# Designing a minibinder against Escherichia coli TraM

A tryptophan stands out near one end of a long helical site on TraM, an Escherichia coli protein involved in conjugative DNA transfer. Every effect on binding described here is computed rather than measured, and so is every structure.

Target sequence: SDQIEELIREIAAKHGIAVGRDDPVLILHTINARLMADSAAKQEEILAAFKEELEGIAHRWGEDAKAKAERMLNAALAASKDAMAKVMKDSAAQAAEAIRREIDDGLGRQLAAKVADARRVAMMNMIAGGMVLFAAALVVWASL

Starting minibinder, 83 residues: DSELIEKAKEAAEELKEKAEEGEDPDELLDEVVDASEELFEEAEEMIEAGNPEEALQAVPVIMVLLLSVLREIEEAAEEEEEE

Predicted complex (target, then binder):
């Protein structure tokens, strides 16, 4: 979740776009990350209980039961981690796409404004440059 | 409930009945291991099929059901050892 916030800030900084703390896209990402963290914490709690019970059985039932408990734990761990990783990745991708769309809309407006400003500054520079050259030409001519 | 959760509930109930009937705890443990591997494999198939949220909900339920079965098997075995 922190990786997506950093990516958003990096993109905004690179393009000169201000992204406020109250931006709806960042707020939505924060809410989604919190929901995923709550689900992951609950999963870890249940997995820890599962591991503890299997370790108890392995202790009481001997070496053969230990191998069987390890098989069960490995299967549960793999399924739990894969499900959590996939859900978090999909949620992050959805949030990133929403953020990208909002940035693209905002960037398009800011880019158009910057192009207009750059054109105005370029015209002012050409006028100023022309006036300097004209004044220099007048000075040279008057010295003859 | 998902179809996977219902399958897990049916498997757990069957295994608990076997434990109450006094089936050999070592054979029951083998059956629990086989059932757990099958159920979690189906959860992995669900993730690959594009339903990771459904799998995320099912996995903890499966773990709780399997724990309840393991506790039943252990209680049955302890009652035999007290004699």
């Amino acid at each position: 979740s922190d990786q997506i916030e950093e990516l958003i800030r990096e993109i905004a900084a690179k393009h000169g776009i201000a992204v406020g703390r109250d931006d709806p896209v960042l707020i939505l990402h924060t809410i989604n990350a919190r929901l995923m963290a709550d689900s992951a914490a609950k999963q870890e709690e249940i997995l820890a209980a599962f591991k503890e019970e299997l370790e108890g059985i392995a202790h009481r039932w001997g070496e053969d039961a230990k191998a069987k408990a390890e098989r069960m734990l490995n299967a549960a761990l793999a399924a739990s981690k894969d499900a959590m990783a996939k859900v978090m990745k999909d949620s992050a991708a959805q949030a990133a796409e929403a953020i990208r769309r909002e940035i693209d809309d905002g960037l398009g407006r800011q880019l158009a404004a910057k192009v207009a400003d750059a054109r105005r500054v370029a015209m002012m520079n050409m006028i100023a440059g022309g006036m300097v050259l004209f004044a220099a030409a007048l000075v040279v001519w008057a010295s003859l | 409930d998902s179809e996977l959760i219902e399958k897990a509930k049916e498997a757990a109930e069957e295994l608990k009945e076997k434990a109450e009937e006094g089936e050999d705890p070592d054979e029951l443990l083998d059956e629990v291991v086989d059932a757990s591997e099958e159920l979690f494999e189906e959860a992995e198939e669900m993730i690959e099929a594009g339903n990771p949220e459904e799998a995320l909900q099912a996995v903890p339920v499966i773990m709780v059901l399997l724990l309840s079965v393991l506790r039943e098997i252990e209680e049955a075995a302890e009652e035999e050892e007290e004699e």

The binder meets the site with helices 2 and 3. Its Leu29, Ile73 and Glu74 surround that tryptophan, target Trp61. In the middle, binder Phe40 covers a patch of target alanines, while binder Met63 and Leu67 lie against target Phe50. At the far end, binder Ile47, Pro52 and Leu56 meet the stretch from target Asp82 to Val87. All replacements are in the binder, and each step is made on the best design so far.

## Step 1: p.Leu29Trp, p.Glu44Ala, p.Leu70Tyr

Q: What happens when two leucines become aromatic and a glutamate becomes alanine?

A: The design ranks worse than the start and is dropped. Leu29 originally touches target Trp61, Ala65 and Lys68, Leu70 meets target Ile57 and Met72, and Glu44 hydrogen-bonds to the backbone of target Ala79. The new arrangement is uncertain, so crowding and a lost hydrogen bond are only possible causes.

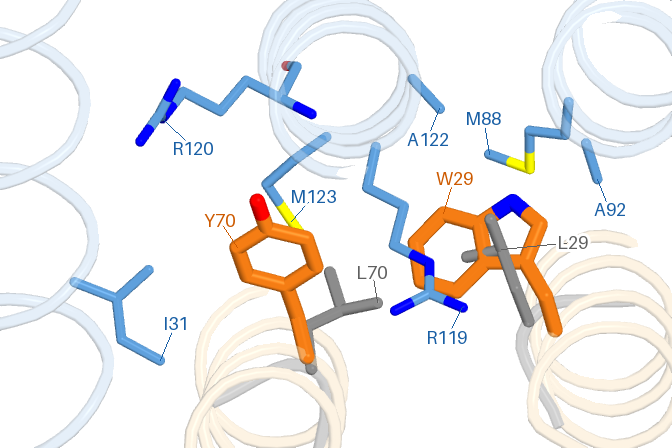
Replacements p.Leu70Tyr and p.Leu29Trp are overlaid, old side chains gray and new ones orange, with target residues including Ile31, Met88 and Met123 in blue. In every panel, a dashed line is a polar contact in that particular model; the description keeps to bonds found in a majority of the models.

## Step 2: p.Pro52Glu

Q: How does an acid fare in place of this helix 3 proline?

A: It ranks about level, and proline stays. Glu52 keeps proline's contacts with target Lys86 and Val87 but lies near target Asp90. Repulsion from that acid may offset any attraction to the lysine.

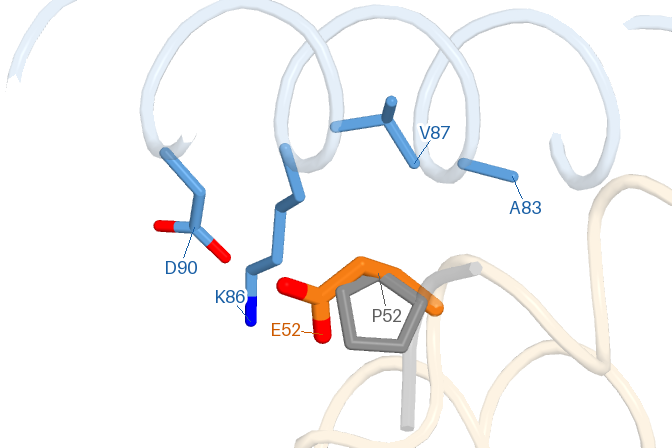
Replacement p.Pro52Glu appears with target Lys86, Val87 and Asp90.

## Step 3: p.Val59His

Q: What does a polar ring do in place of this helix 3 valine?

A: The ranking hardly moves, and valine is retained. Val59 rests against target Ala79 and Ser80. The histidine cannot be placed reliably, so contacts do not explain the tie.

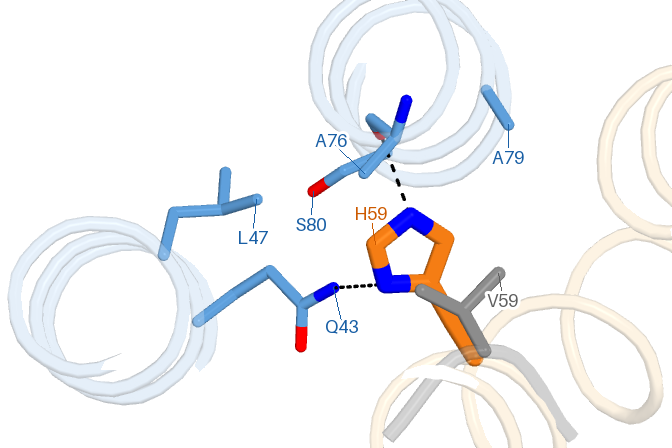
An overlay shows p.Val59His with target Gln43, Ala79 and Ser80.

## Step 4: p.Ala77Arg

Q: What follows from a long, basic side chain late in helix 3?

A: The design scores above the start and becomes the best design so far. Ala77 has no stable target contact, whereas Arg77 reaches target Trp61. Its length probably lets it cover part of the indole ring. The gain comes despite a lost salt bridge between binder Arg71 and target Glu53.

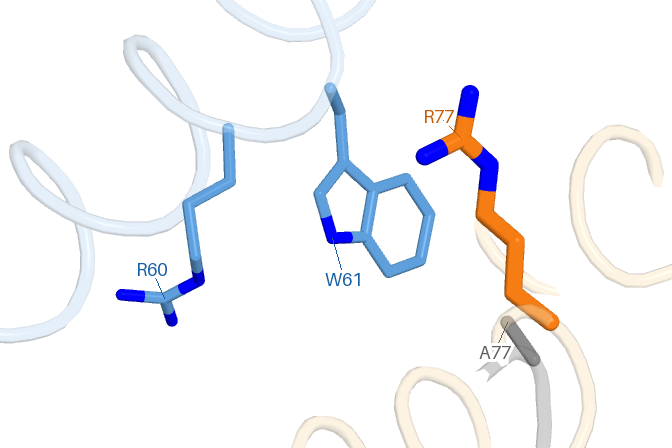
Replacement p.Ala77Arg is drawn with target Arg60 and Trp61.

## Step 5: p.Glu74Thr

Q: How does a short, neutral residue compare with this helix 3 glutamate?

A: It ranks worse, so glutamate stays. Glu74 forms a salt bridge with target Arg60 and leans on target Trp61, although it also sits near target Glu53. Threonine's placement is uncertain, but losing glutamate's charge and reach is a plausible cost.

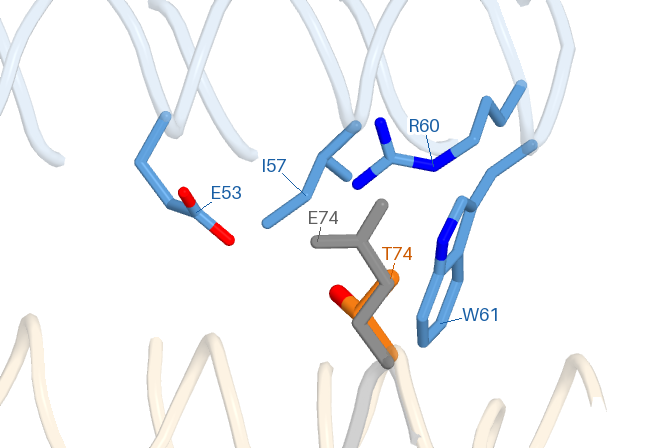
An overlay shows p.Glu74Thr with target Glu53, Arg60 and Trp61.

## Step 6: p.Ser36Val, p.Phe40Lys, p.Met63Ala

Q: What comes of changing size and polarity in the middle of both helices?

A: The variant scores far below the best design so far and is discarded. Ser36 touches target Met72, Phe40 covers target Ala75, Ala76 and Ala79, and Met63 meets target Ile46, Leu47, Phe50 and Ala76. No dependable new structure emerges. Lysine seems ill suited to a nonpolar patch, but its effect is not isolated.

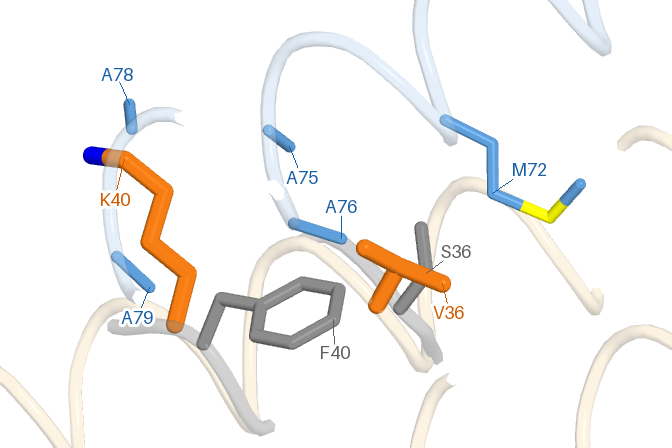
Replacements p.Phe40Lys and p.Ser36Val are overlaid near target Met72, Ala75 and Ala79.

## Step 7: p.Val33Ala, p.Val59Ile, p.Glu74Thr

Q: How does Thr74 fare when one valine shrinks and another grows?

A: The combination probably ranks worse and is not kept. Ala33 retains target Met72 but loses Lys68 and Arg71, while Ile59 retains target Ala79 but loses Ser80. Thr74 trades target Arg60 and Trp61 for a hydrogen bond to target Glu53, which step 5 suggests may be a poor exchange.

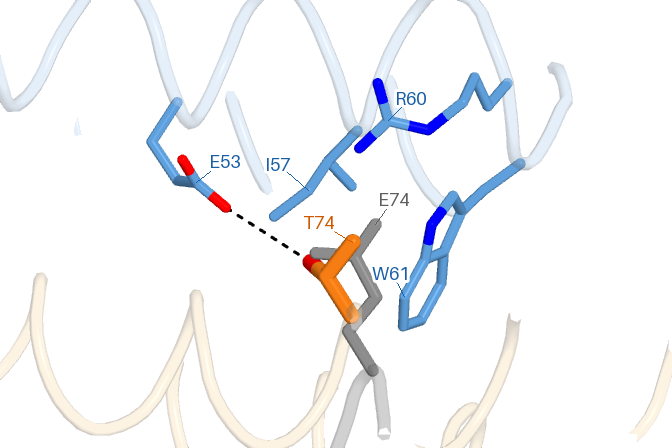
Replacement p.Glu74Thr appears with target Glu53, Ile57, Arg60 and Trp61.

## Step 8: p.Glu44Ala, p.Glu74Lys, p.Arg77Glu

Q: What if helix 2 loses an acid and two charges on helix 3 are reversed?

A: The design ranks far worse and is set aside. Glu44 lies against target Ala79 and Asp82, while Glu74 and Arg77 both touch target Trp61. Lys74 could repel target Arg60, the former salt-bridge partner, though the new geometry is unresolved and all three replacements may contribute.

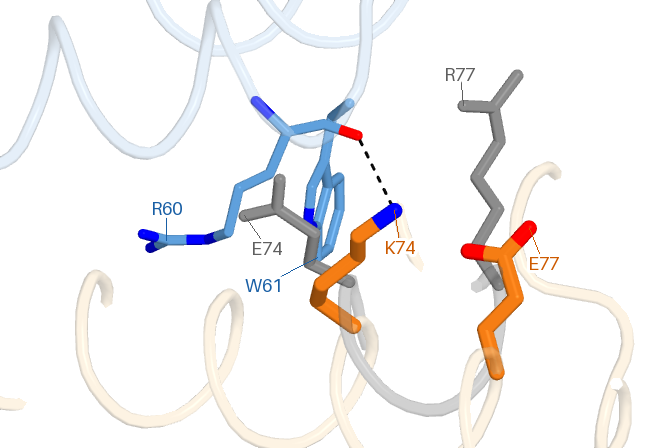
Replacements p.Glu74Lys and p.Arg77Glu are overlaid near target Arg60 and Trp61.

## Step 9: p.Pro52Lys, p.Val59Trp, p.Arg77Leu

Q: How do lysine, tryptophan and leucine fare along helix 3?

A: Together they score far below the best design so far, and none is kept. Pro52 contacts target Lys86 and Val87, Val59 target Ala79 and Ser80, and Arg77 target Trp61. Tryptophan may be too large for valine's space, but the model is too uncertain to show it.

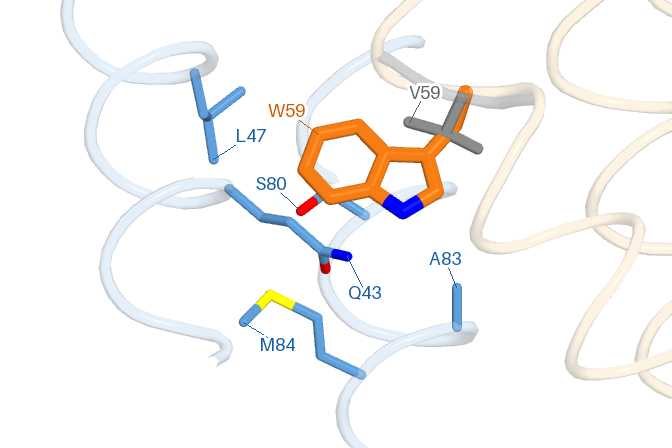
An overlay shows p.Val59Trp with target Gln43, Ser80 and Met84.

## Step 10: p.Ser36Tyr, p.Pro52Phe, p.Leu70Phe

Q: What do three new aromatic rings do across the two helices?

A: They rank far worse and are dropped. Ser36 and Leu70 both touch target Met72, and Pro52 meets target Lys86 and Val87. Two rings might crowd the methionine and hold the helices away from the target, although their positions cannot be established.

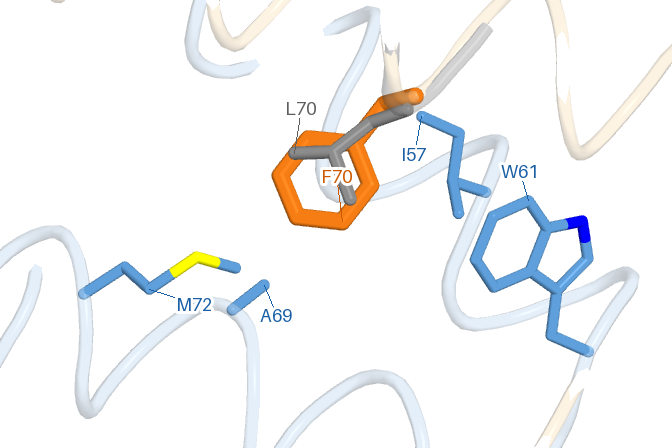
An overlay shows p.Leu70Phe with target Ile57, Trp61 and Met72.

## Step 11: p.Pro52Phe, p.Glu53Leu, p.Ala55Phe

Q: What happens when the beginning of helix 3 becomes more hydrophobic?

A: The result scores below the best design so far, which stands. Pro52 sits against target Lys86 and Val87, while binder Glu53 and Ala55 only graze target Val87 and Ala83, respectively. Without a trustworthy new arrangement, the contacts leave the loss unexplained.

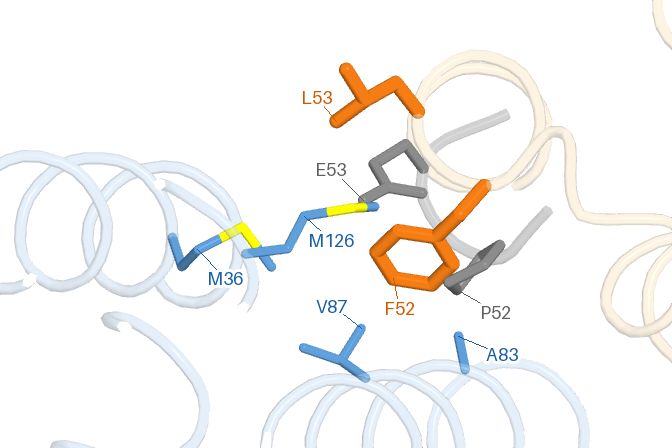
Replacements p.Pro52Phe and p.Glu53Leu are overlaid near target Met36, Ala83 and Val87.

## Step 12: p.Met63Val

Q: How does a short, branched residue compare with methionine midway along helix 3?

A: The two rank about equally, and the replacement is not adopted here. Val63 keeps target Ile46 and Phe50 but gives up Leu47 and Ala76. A compact hydrophobic side chain appears sufficient.

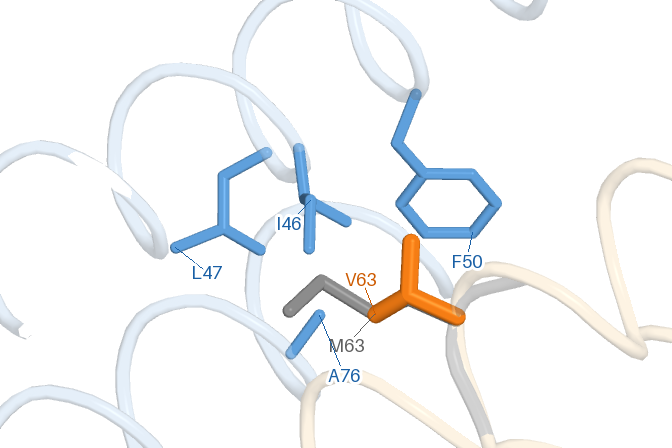
An overlay shows p.Met63Val with target Ile46, Leu47, Phe50 and Ala76.

## Step 13: p.Leu29Tyr, p.Leu56Phe, p.Glu74Lys

Q: What results from two aromatic replacements and a charge reversal?

A: The design ranks far worse and is discarded. Leu29 and Glu74 adjoin target Trp61, while Leu56 touches target Ala83, Met84 and Val87 and makes a backbone hydrogen bond with target Gln43. The new contacts are unclear. Losing the bridge to target Arg60 is again a suspect, as is the added bulk.

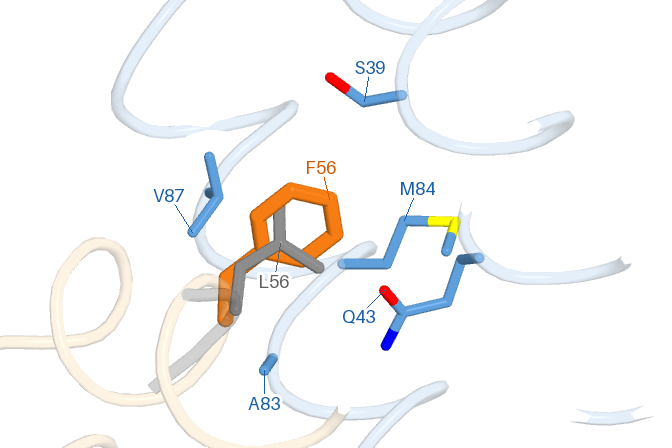
Replacement p.Leu56Phe is drawn with target Gln43, Ala83, Met84 and Val87.

## Step 14: p.Ile47Met, p.Glu74Leu, p.Arg77Met

Q: What if two charged residues turn nonpolar and a helix 2 isoleucine becomes methionine?

A: This set scores far below the best design so far and is not kept. Ile47 meets target Asp82, Ala83 and Lys86, and the other two meet target Trp61. The variant has no reliable placement, but leucine cannot form a salt bridge with target Arg60, which may account for part of the drop.

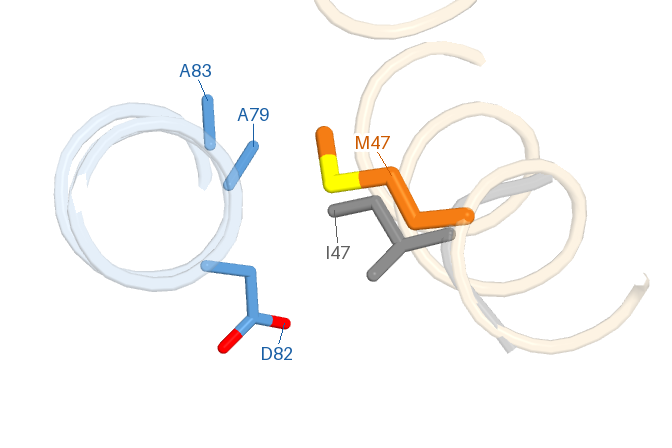
An overlay shows p.Ile47Met with target Ala79, Asp82 and Ala83.

## Step 15: p.Val33Ala, p.Ile47Thr, p.Met63Val

Q: How does the design respond to three smaller side chains?

A: It ranks better, and all three are carried forward. Ala33 keeps target Lys68 and Met72 but releases Arg71. Thr47 keeps target Ala83 and Lys86 but releases Asp82, and Val63 holds target Ile46 and Phe50. Meanwhile, binder Asp30 switches its salt bridge from target Lys68 to target Arg71, and binder Asp26 gains a backbone hydrogen bond with that lysine. Less bulk may let the helices settle differently, but no single replacement earns the credit.

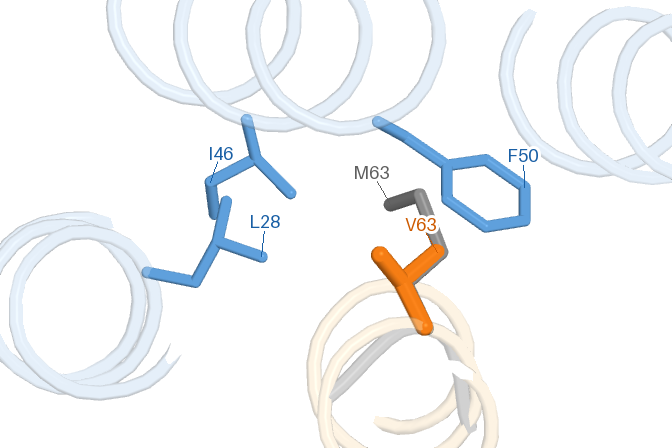
An overlay shows p.Met63Val with target Leu28, Ile46 and Phe50.

## Step 16: p.Val64Leu

Q: What does a slightly longer hydrophobic residue do at this helix 3 position?

A: The ranking is essentially unchanged, so valine remains. Val64 has no consistent partner, whereas Leu64 reaches target Ala136 and Val140, outside the main site. Extra contacts need not improve predicted binding.

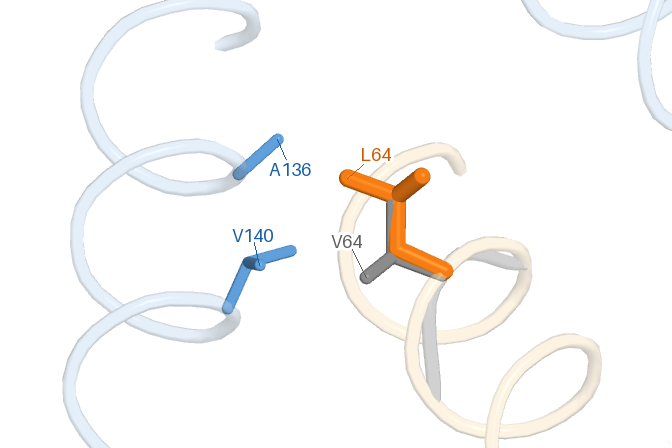
An overlay shows p.Val64Leu with target Ala136 and Val140.

## Step 17: p.Val63Ile, p.Val64Pro, p.Arg77Met

Q: How does helix 3 take isoleucine, proline and methionine together?

A: The variant roughly ties with the best design so far and is not adopted. Ile63 preserves the contacts with target Ile46 and Phe50, and Met77 still touches target Trp61, suggesting that reach matters more than positive charge there. Pro64, like valine, has no lasting target contact. Proline usually strains a helix, yet no net penalty shows.

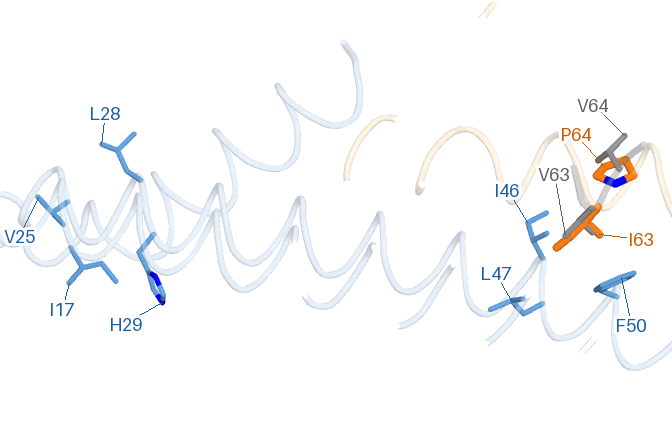
Replacements p.Val63Ile and p.Val64Pro appear with target residues including Ile46, Leu47 and Phe50.

## Step 18: p.Asp30Glu

Q: What comes of lengthening a helix 2 acid by one methylene group?

A: It scores above the best design so far and is kept. Like aspartate, Glu30 lies against target Lys68 and forms a salt bridge with target Arg71, while binder Asp26 loses its backbone hydrogen bond. The longer chain may ease the bridge's geometry, but the contacts alone do not explain the gain.

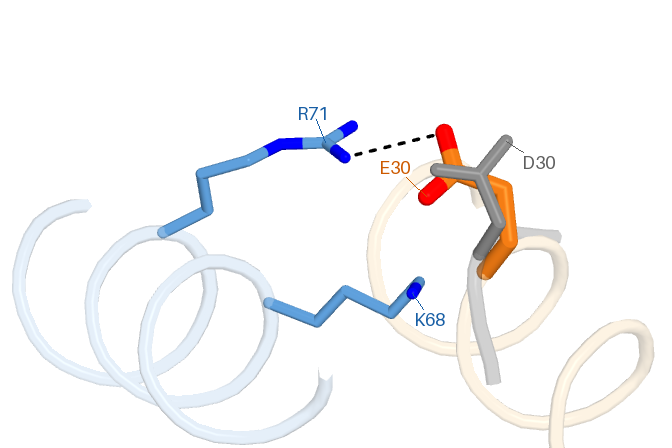
Replacement p.Asp30Glu is drawn with target Lys68 and Arg71.

## What TraM asks of a binder

The overall best design carries p.Asp30Glu, p.Val33Ala, p.Ile47Thr, p.Met63Val and p.Ala77Arg. It ranks far better than the start, and its interface is predicted with moderate confidence.

Final sequence: DSELIEKAKEAAEELKEKAEEGEDPDELLEEVADASEELFEEAEEMTEAGNPEEALQAVPVIVVLLLSVLREIEEAREEEEEE

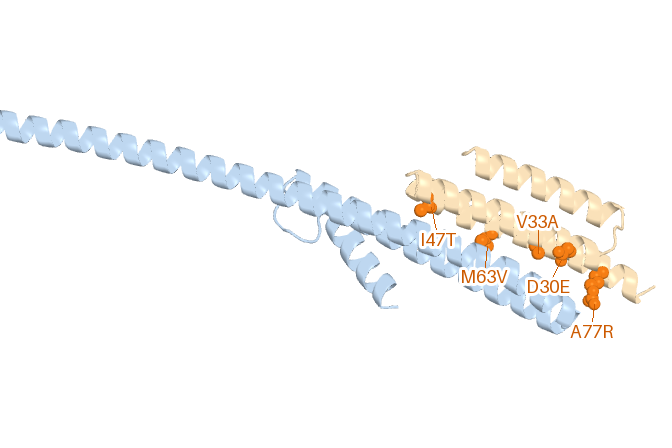
The final complex shows the target in pale blue and the binder in pale orange, with side chains that differ from the start as orange spheres.

Around target Trp61, the predictions favor binder Leu29 and Ile73 joined by a long side chain at 77, where arginine helps and methionine appears tolerable. They also favor acids facing the target's arginines: binder Glu74 for Arg60, and binder Glu30, Asp34 and Glu37 for Arg71.

The modelled core is largely nonpolar, with binder Phe40 over the target's alanines, binder Val63, Leu66 and Leu67 on target Phe50, and binder Leu70 on target Ile57 and Met72. Binder Pro52 and Leu56 hold the far end. Smaller residues at binder positions 33, 47 and 63 are favored as a set.

The clearest thing to avoid is replacing binder Glu74. The predictions also disfavor combinations that put lysine at binder position 40 or large aromatic rings at 29, 36, 52, 56, 59 or 70, although none of those replacements is tested alone.